# Designing a minibinder against a Rhodobacterales phage tail protein

The surface this binder covers on its target, a phage tail protein from Rhodobacterales, is mostly helical, with loops and a little strand at the margins. It is rich in threonine, alanine and glycine, with a methionine and an arginine among the longer side chains. The binder is a helical miniprotein of 63 residues. All structures and binding outcomes here are predicted, not measured.

Target sequence: MTQLVLNALTDHYNRLRLQCYVVPGITQADGGPLEIYYDPPTNAQGNEIQTRAKGNTALTTLYTVLLLAKDKDGNRLFDDSAGTVQALTENVPGRVLTGIAAAIMTFSDGAKLGNSSSPAPTPDLSTG

Starting binder: SYERIEEIVKEAKDLEEFVRLFKERLIGPEYQNFGSPSFLDEIALVKLEEYLDHRDEERRRNQ

Folding the sequences together gives this model.
């Protein structure tokens, strides 16, 4: 009983980790889509992003991507070097960076994942 | 998944309401003050644009 419950909770949590965002309109050299992986952001990660970005919107987007984007194995895609920051700033359209940041900030799946961290009631959507 | 975005699009009367509902429903309360005041607005607008592009592609695939 206890082990089965722990396994179910662990499996559910693992589905929340390494979510995949397929970056629209970007293909890799091998012809496959660009895939960005991410975990649900933590408060500590949010605080670090705010510290680095110093209230700047474009830097908030940049550091959200730089610090939180991962490959399929859970390793960070981007190091913290000035060269990487410059490349993301100069060679990647801001809309693309914002799309990646948006995926990270929304925990996108068919469920409202924010319920575990949000007390707000879910509005009735049946009238739409 | 774009189903959450689609629900907001159907409910919202204009762009301003879309952004408000997006931030309320899809952004956790612990993230409401992350970054700058306009950061979440830009997040919402990019997700809307991605949804609309996806909807157009789905319509072409389905005829």
């Amino acid at each position: 009983m206890t082990q089965l419950v722990l396994n179910a909770l662990t499996d559910h949590y693992n589905r929340l980790r390494l979510q995949c965002y397929v970056v629209p309109g970007i293909t890799q050299a091998d012809g496959g889509p660009l895939e960005i992986y991410y975990d649900p952001p933590t408060n500590a990660q949010g605080n670090e992003i705010q510290t680095r970005a110093k209230g700047n919107t474009a830097l908030t987007t940049l550091y959200t991507v730089l610090l939180l984007a991962k490959d399929k194995d859970g390793n960070r895609l981007f190091d913290d070097s000035a060269g990487t920051v410059q490349a993301l700033t100069e060679n990647v359209p801001g809309r693309v960076l914002t799309g990646i940041a948006a995926a990270i900030m929304t925990f996108s799946d068919g469920a409202k994942l924010g319920n575990s961290s949000s007390p707000a009631p879910t509005p009735d959507l049946s009238t739409g | 998944s774009y189903e959450r975005i689609e629900e907001i699009v159907k409910e919202a009367k204009d762009l301003e309401e879309f952004v408000r509902l997006f931030k309320e429903r899809l952004i956790g309360p612990e993230y409401q003050n992350f970054g700058s005041p306009s950061f979440l607005d830009e997040i919402a607008l990019v997700k809307l644009e991605e949804y609309l592009d996806h909807r157009d592609e789905e319509r072409r695939r389905n005829q």

In the starting model, binder helices 2 and 3 meet the target around M105 and T106, while helix 4 runs from target T57 past A101 and A102 to R95 and Y21. Each mutant is built on the best design so far, the incumbent, and compared with it.

## Y31→L + F39→T

With Y31→L + F39→T, the binder is predicted to be much poorer than the incumbent. Binder Y31, in helix 3, hydrogen-bonds to the backbone of target P41 and lies against P41, M105 and F107. F39, in helix 4, covers target T60, T61 and M105. The mutant has no reliable docked position. Removing both rings probably strips too much cover from M105, though their shares cannot be separated.

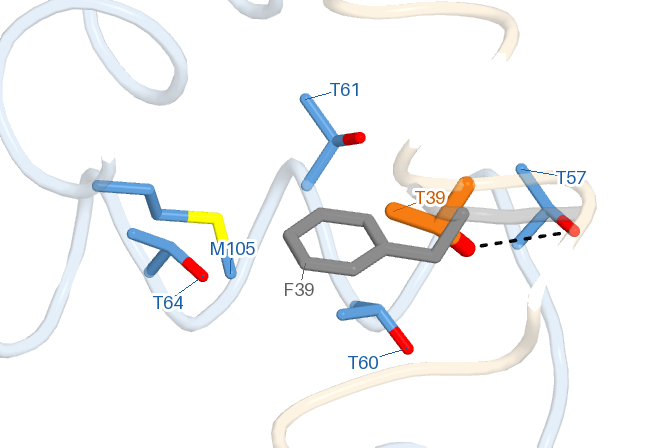
F39→T near target T60, T61 and M105, with the old side chain gray, the new one orange and target residues blue. Each close-up shows one of several predicted models, with close polar atoms joined by dashes; a bond that most other predictions lack is treated as absent in the text.

## Y31→W + G35→N + V46→L + E49→G

For Y31→W + G35→N + V46→L + E49→G, predicted affinity falls far below the incumbent's, and the binder cannot be placed with confidence. Larger side chains replace binder Y31, the loop residue G35 near target Q50 and T60, and V46, which rests on target T98. Glycine at 49 gives up a salt bridge to target R95 and may loosen helix 4. Any of these could contribute.

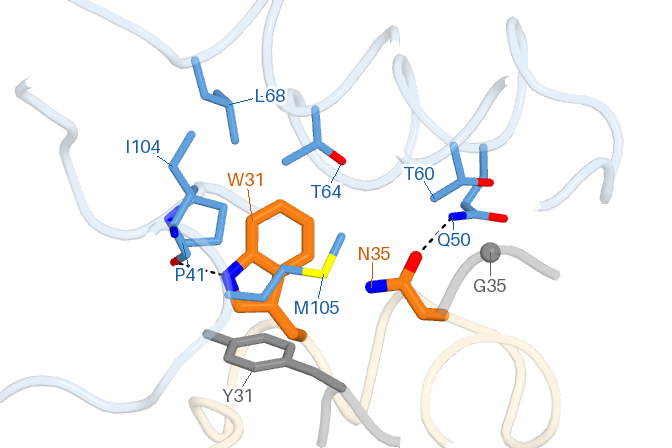
Y31→W and G35→N beside target P41, Q50, T60 and M105.

## R25→Q + F39→M

R25→Q + F39→M seems to hurt predicted binding badly. The model again finds no dependable pose. Binder R25, in helix 2, has no lasting target contact, so suspicion falls on F39. Flexible methionine may be a poor substitute for a flat ring over target T60, T61 and M105, although an indirect effect of losing R25 remains possible.

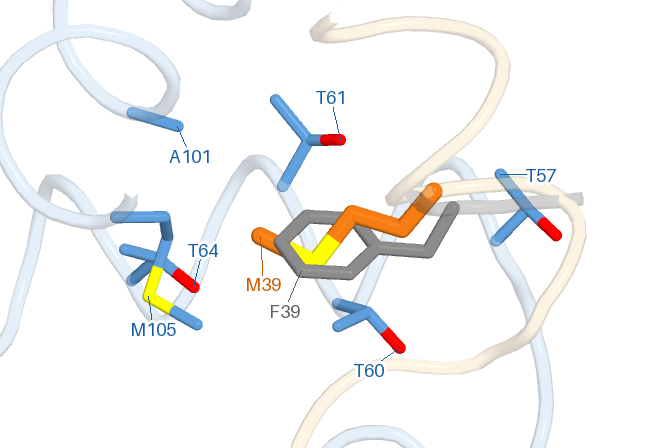
F39→M among target T60, T61, A101 and M105.

## G35→E

Once G35→E is made, the modelled interaction is weakened. Binder G35 only grazes target Q50 and T60, yet replacing it leaves the docking uncertain. Glycine permits backbone angles that other residues resist and takes up almost no room. Either property could matter in this loop, and would also fit the earlier asparagine mutant.

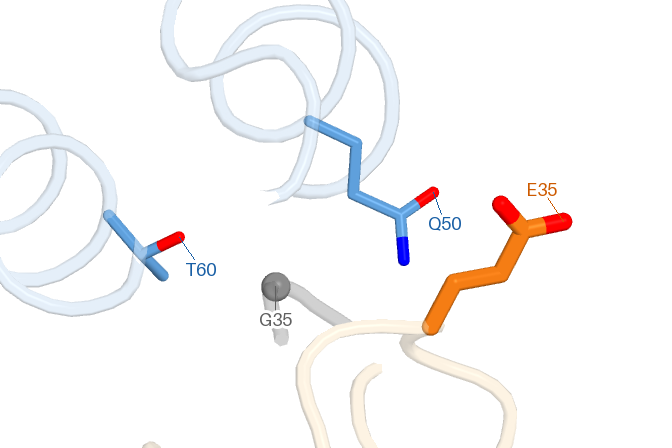
G35→E laid onto the earlier design's pose, beside target Q50 and T60.

## L26→V + I43→L + R55→L + D56→E

Relative to the incumbent, L26→V + I43→L + R55→L + D56→E leaves the predicted association about the same. In helix 4, L43 keeps isoleucine's contacts with target A101 and A102 and adds M105. In helix 2, V26 settles against target T106, which leucine only brushes. Binder positions 55 and 56 stay clear of the interface.

The pose shifts, however, parting binder Y31 from target F107, S36 from G55 and K47 from A102. Gains and losses may cancel, and the starting design remains the incumbent.

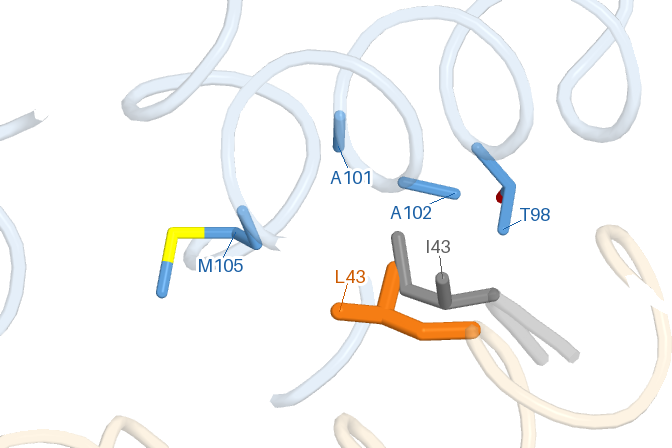
I43→L near target A101, A102 and M105.

## Y31→K + L40→F

Y31→K + L40→F likely makes a much better binder than the incumbent. Lysine gives up tyrosine's contacts with target P41 and F107, but lies along M105 and hydrogen-bonds to its backbone. This suits the end of a target helix, where exposed carbonyls can accept hydrogen bonds from an amino group. In binder helix 4, F40 reaches M105, whereas leucine has no steady contact.

As the pose adjusts, binder F34 gains target N43, while R4 leaves target K112, possibly easing a repulsion, and S36 leaves G55. Either mutation could drive the gain, and both are carried forward.

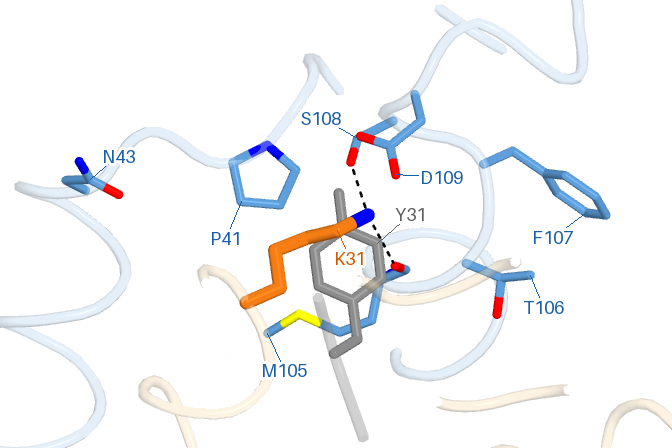
Y31→K near target P41, M105, T106 and F107.

## E42→N

With E42→N, predicted affinity roughly matches the incumbent's. Binder E42, in helix 4, skims target T57, T61 and T98, and asparagine skims T57 and T98 in a shifted pose. The charge appears to contribute little here. The incumbent keeps E42.

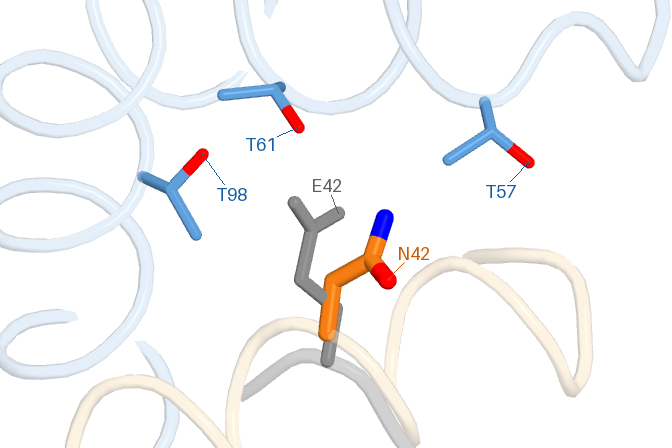
E42→N beside target T57, T61 and T98.

## I43→L

On its own, I43→L seems to help predicted binding. Leucine again adds target M105 to the contacts with A101 and A102. It branches farther from the backbone than isoleucine and generally favors helices, which may suit this shallow, nonpolar patch. The pose moves, bringing binder E50 against target P24 and taking F40 off M105.

L43 joins the incumbent. Its earlier neutral showing came in a different background and with other mutations, which may have masked a benefit.

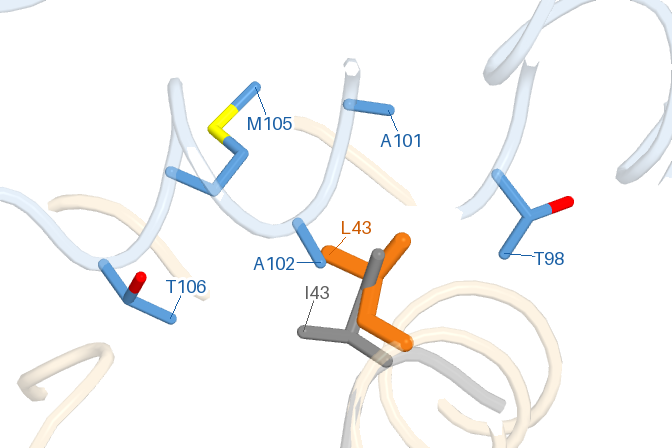
I43→L with target T98, A101, A102 and M105.

## E3→R + F22→M

Once E3→R + F22→M is made, the modelled interaction is severely undermined. In helix 1, R3 just brushes target A111, where glutamate has no stable contact. In helix 2, M22 keeps only a glancing touch on target T106, which phenylalanine lies against. Binder I27 also loses M105 and E50 loses P24, although E42 gains T98. The F22 ring may brace this side of the interface, but the charge reversal at 3 could also be responsible.

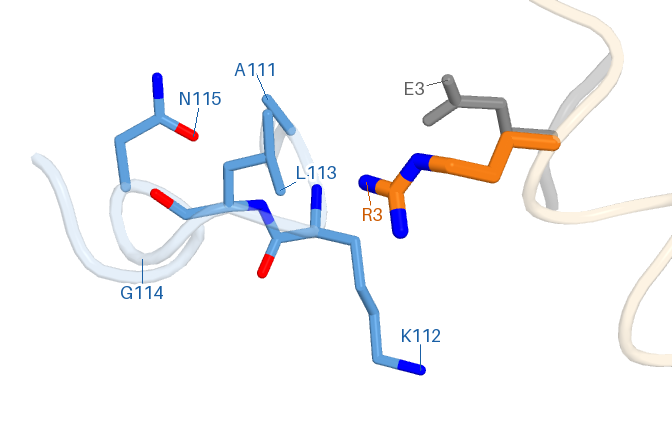
E3→R near target A111, K112 and L113.

## E50→N

Relative to the incumbent, E50→N weakens the predicted association. Binder E50, in helix 4, hydrogen-bonds to target Y21 and sits against Y21 and P24. Asparagine loses these contacts and hydrogen-bonds to target R95 instead. The shorter, neutral side chain apparently cannot reach the tyrosine, and its new partner does not make up the difference.

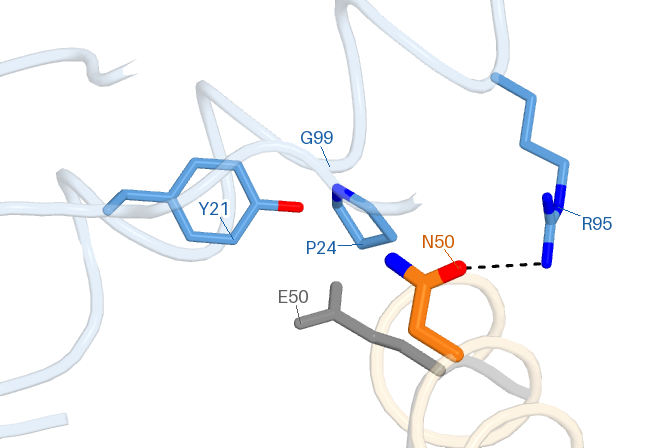
E50→N among target Y21, P24 and R95.

## F34→S + L43→F + V46→H + E49→W

F34→S + L43→F + V46→H + E49→W likely gives a far poorer binder than the incumbent. No convincing pose emerges. Serine removes the helix 3 ring that covers target N43, G46 and M105. Helix 4 meanwhile acquires bulky rings where L43 meets target A101, A102 and M105, where V46 meets R95 and T98, and where E49 pairs with R95. Lost packing, crowding and the missing salt bridge are all plausible causes.

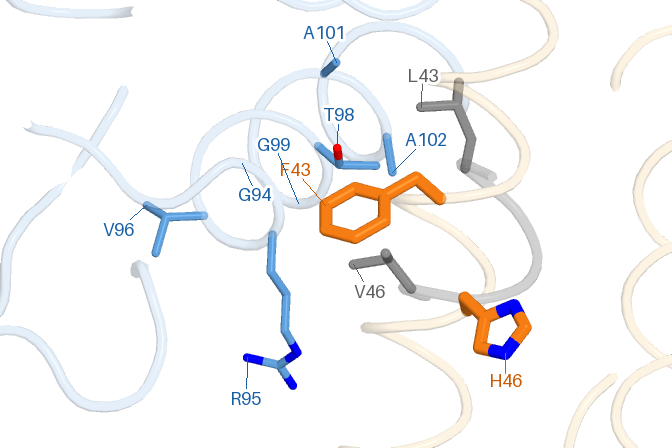
L43→F and V46→H laid onto the earlier design's pose, near target R95, T98, A101 and A102.

## L26→T + K31→M + F34→L + L43→H

For L26→T + K31→M + F34→L + L43→H, computed affinity drops sharply against the incumbent, with no trustworthy docking. Methionine cannot supply K31's side-chain hydrogen bond to the target M105 backbone, and leucine offers less surface than F34. Polar residues replace the binder leucines facing target T106 and the alanine patch. So much changes around M105 that no single mutation can be blamed.

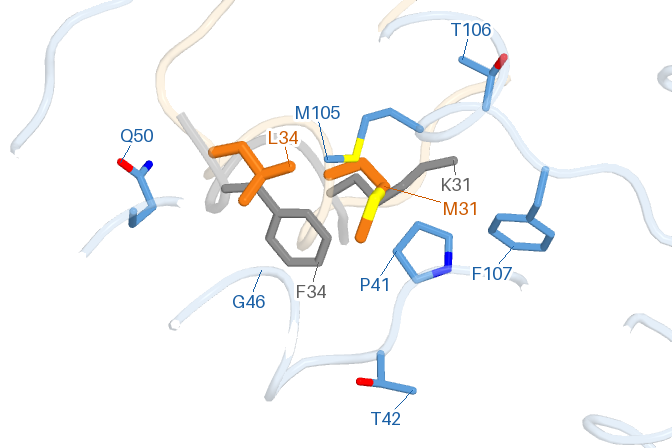
F34→L and K31→M near target P41, G46, M105 and F107.

## E30→R + N33→Q + S36→N + S38→E

E30→R + N33→Q + S36→N + S38→E seems to improve predicted binding. In helix 3, E30 only grazes target N43, whereas arginine hydrogen-bonds to both N43 and the P41 backbone. Q33 turns a marginal contact with target Q50 into a hydrogen bond involving backbone. In the loop, N36 keeps serine's bond to target T57 and adds one to the G55 backbone. At the start of helix 4, E38 likewise keeps a bond to T57 and now rests against it. Binder K31 also comes to lie on target P41.

Longer polar side chains appear to reach more partners along this rim. The credit belongs to the set, and all four are carried forward.

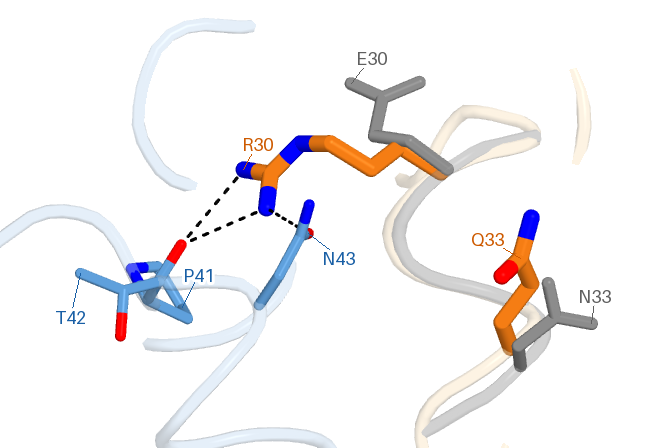
E30→R and N33→Q, shown with target P41, T42 and N43.

## N36→E + E50→Y

Once N36→E + E50→Y is made, the predicted interaction is greatly weakened, and the pose becomes unreliable. Binder N36 bonds to target T57 and the G55 backbone, and glutamate cannot donate a hydrogen bond as its amide can. Tyrosine at 50 replaces the carboxylate that engages target Y21 with a bulky ring beside P24. That fits the asparagine result at 50, though either mutation could do the damage.

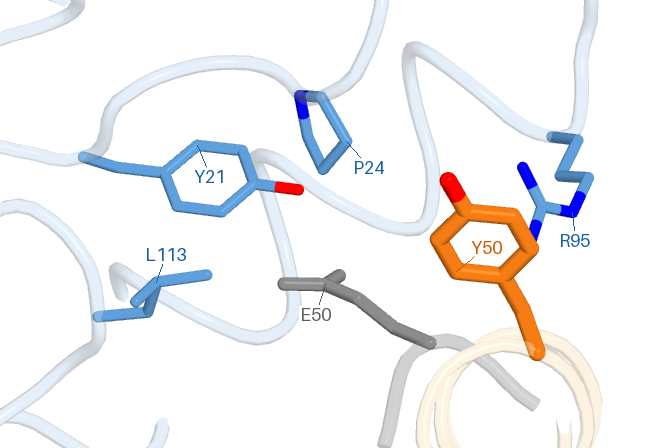
E50→Y laid onto the earlier design's pose, near target Y21, P24 and R95.

## L26→A + I27→N + K31→W + K47→Q

Relative to the incumbent, L26→A + I27→N + K31→W + K47→Q greatly weakens the modelled association. New contacts do form. Binder A26 touches target F107 as well as T106, Q47 sits more firmly on A102, F22 gains F107 and F34 gains N47. W31 spreads over target P41, T42, G46 and M105.

However, the bonds that K31 makes in the incumbent to the M105 and F107 backbone disappear, as do those from R30 to P41 and Q33 to Q50. N27 trades M105 for T106, and F34 leaves M105. Extra surface contact seems a poor exchange for these interactions.

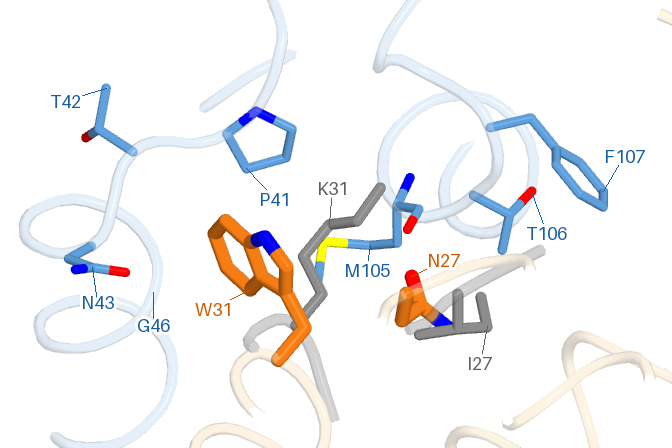
K31→W and I27→N near target P41, G46, M105 and T106.

## K31→E

K31→E is likely a much poorer binder than the incumbent. Lysine lies against target P41 and M105 and bonds to the M105 and F107 backbone, while glutamate holds no steady contact. The pose shifts: binder R30 loses its hydrogen bonds and merely rests on P41, and F34 leaves N43. New bonds from binder R4 and L26 to the F107 backbone do not compensate.

This isolated change suggests that the site favors a flexible, positive hydrogen-bond donor, which also fits the leucine, methionine and tryptophan mutants.

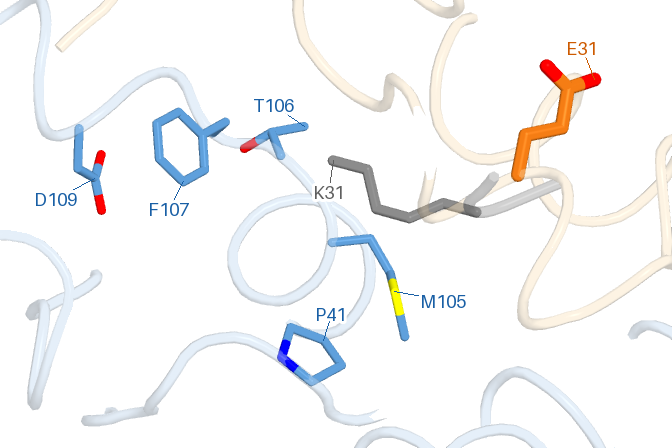
K31→E beside target P41, M105, F107 and D109.

## The best design

The best design carries E30→R + Y31→K + N33→Q + S36→N + S38→E + L40→F + I43→L. It is predicted to bind far better than the start, with a confidently modelled interface.

Final binder: SYERIEEIVKEAKDLEEFVRLFKERLIGPRKQQFGNPEFFDELALVKLEEYLDHRDEERRRNQ

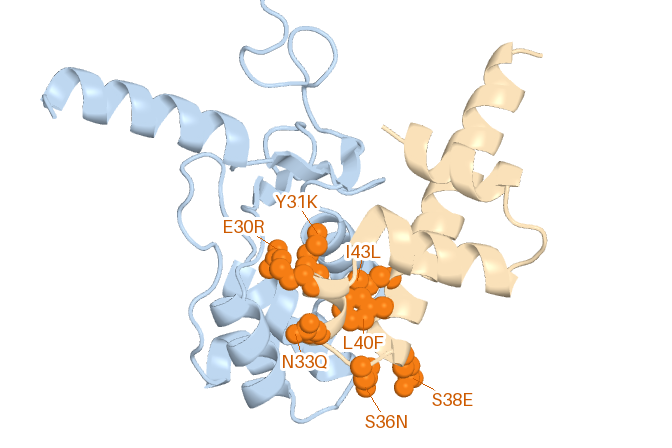
The final complex, with the target pale blue, the binder pale orange and side chains that differ from the start as orange spheres.

## What this target wants

The predictions favor nonpolar cover around target M105, supplied by binder I27, F34, F39, F40 and L43, with F22 and L26 on neighboring T106. Leucine is preferred to isoleucine at 43, over target A101 and A102. The case for keeping the rings at 22, 34 and 39 rests on combined mutants.

Around that center, the models favor polar side chains with enough reach. Binder K31 bonds to the target backbone at M105 and F107, and E50 to Y21; single mutations support both. R30 engages target P41 and N43, Q33 meets Q50, and N36 and E38 hold T57. Binder V46 lies against target R95 and T98, while the acidic E49 and D53 pair with R95.

The predictions argue against glutamate at 31 or 35 and asparagine at 50. Less certainly, they discourage shrinking the interface rings or crowding positions 43 and 46 with new ones. Glycine is the safer choice at 35, while 42 tolerates losing its charge.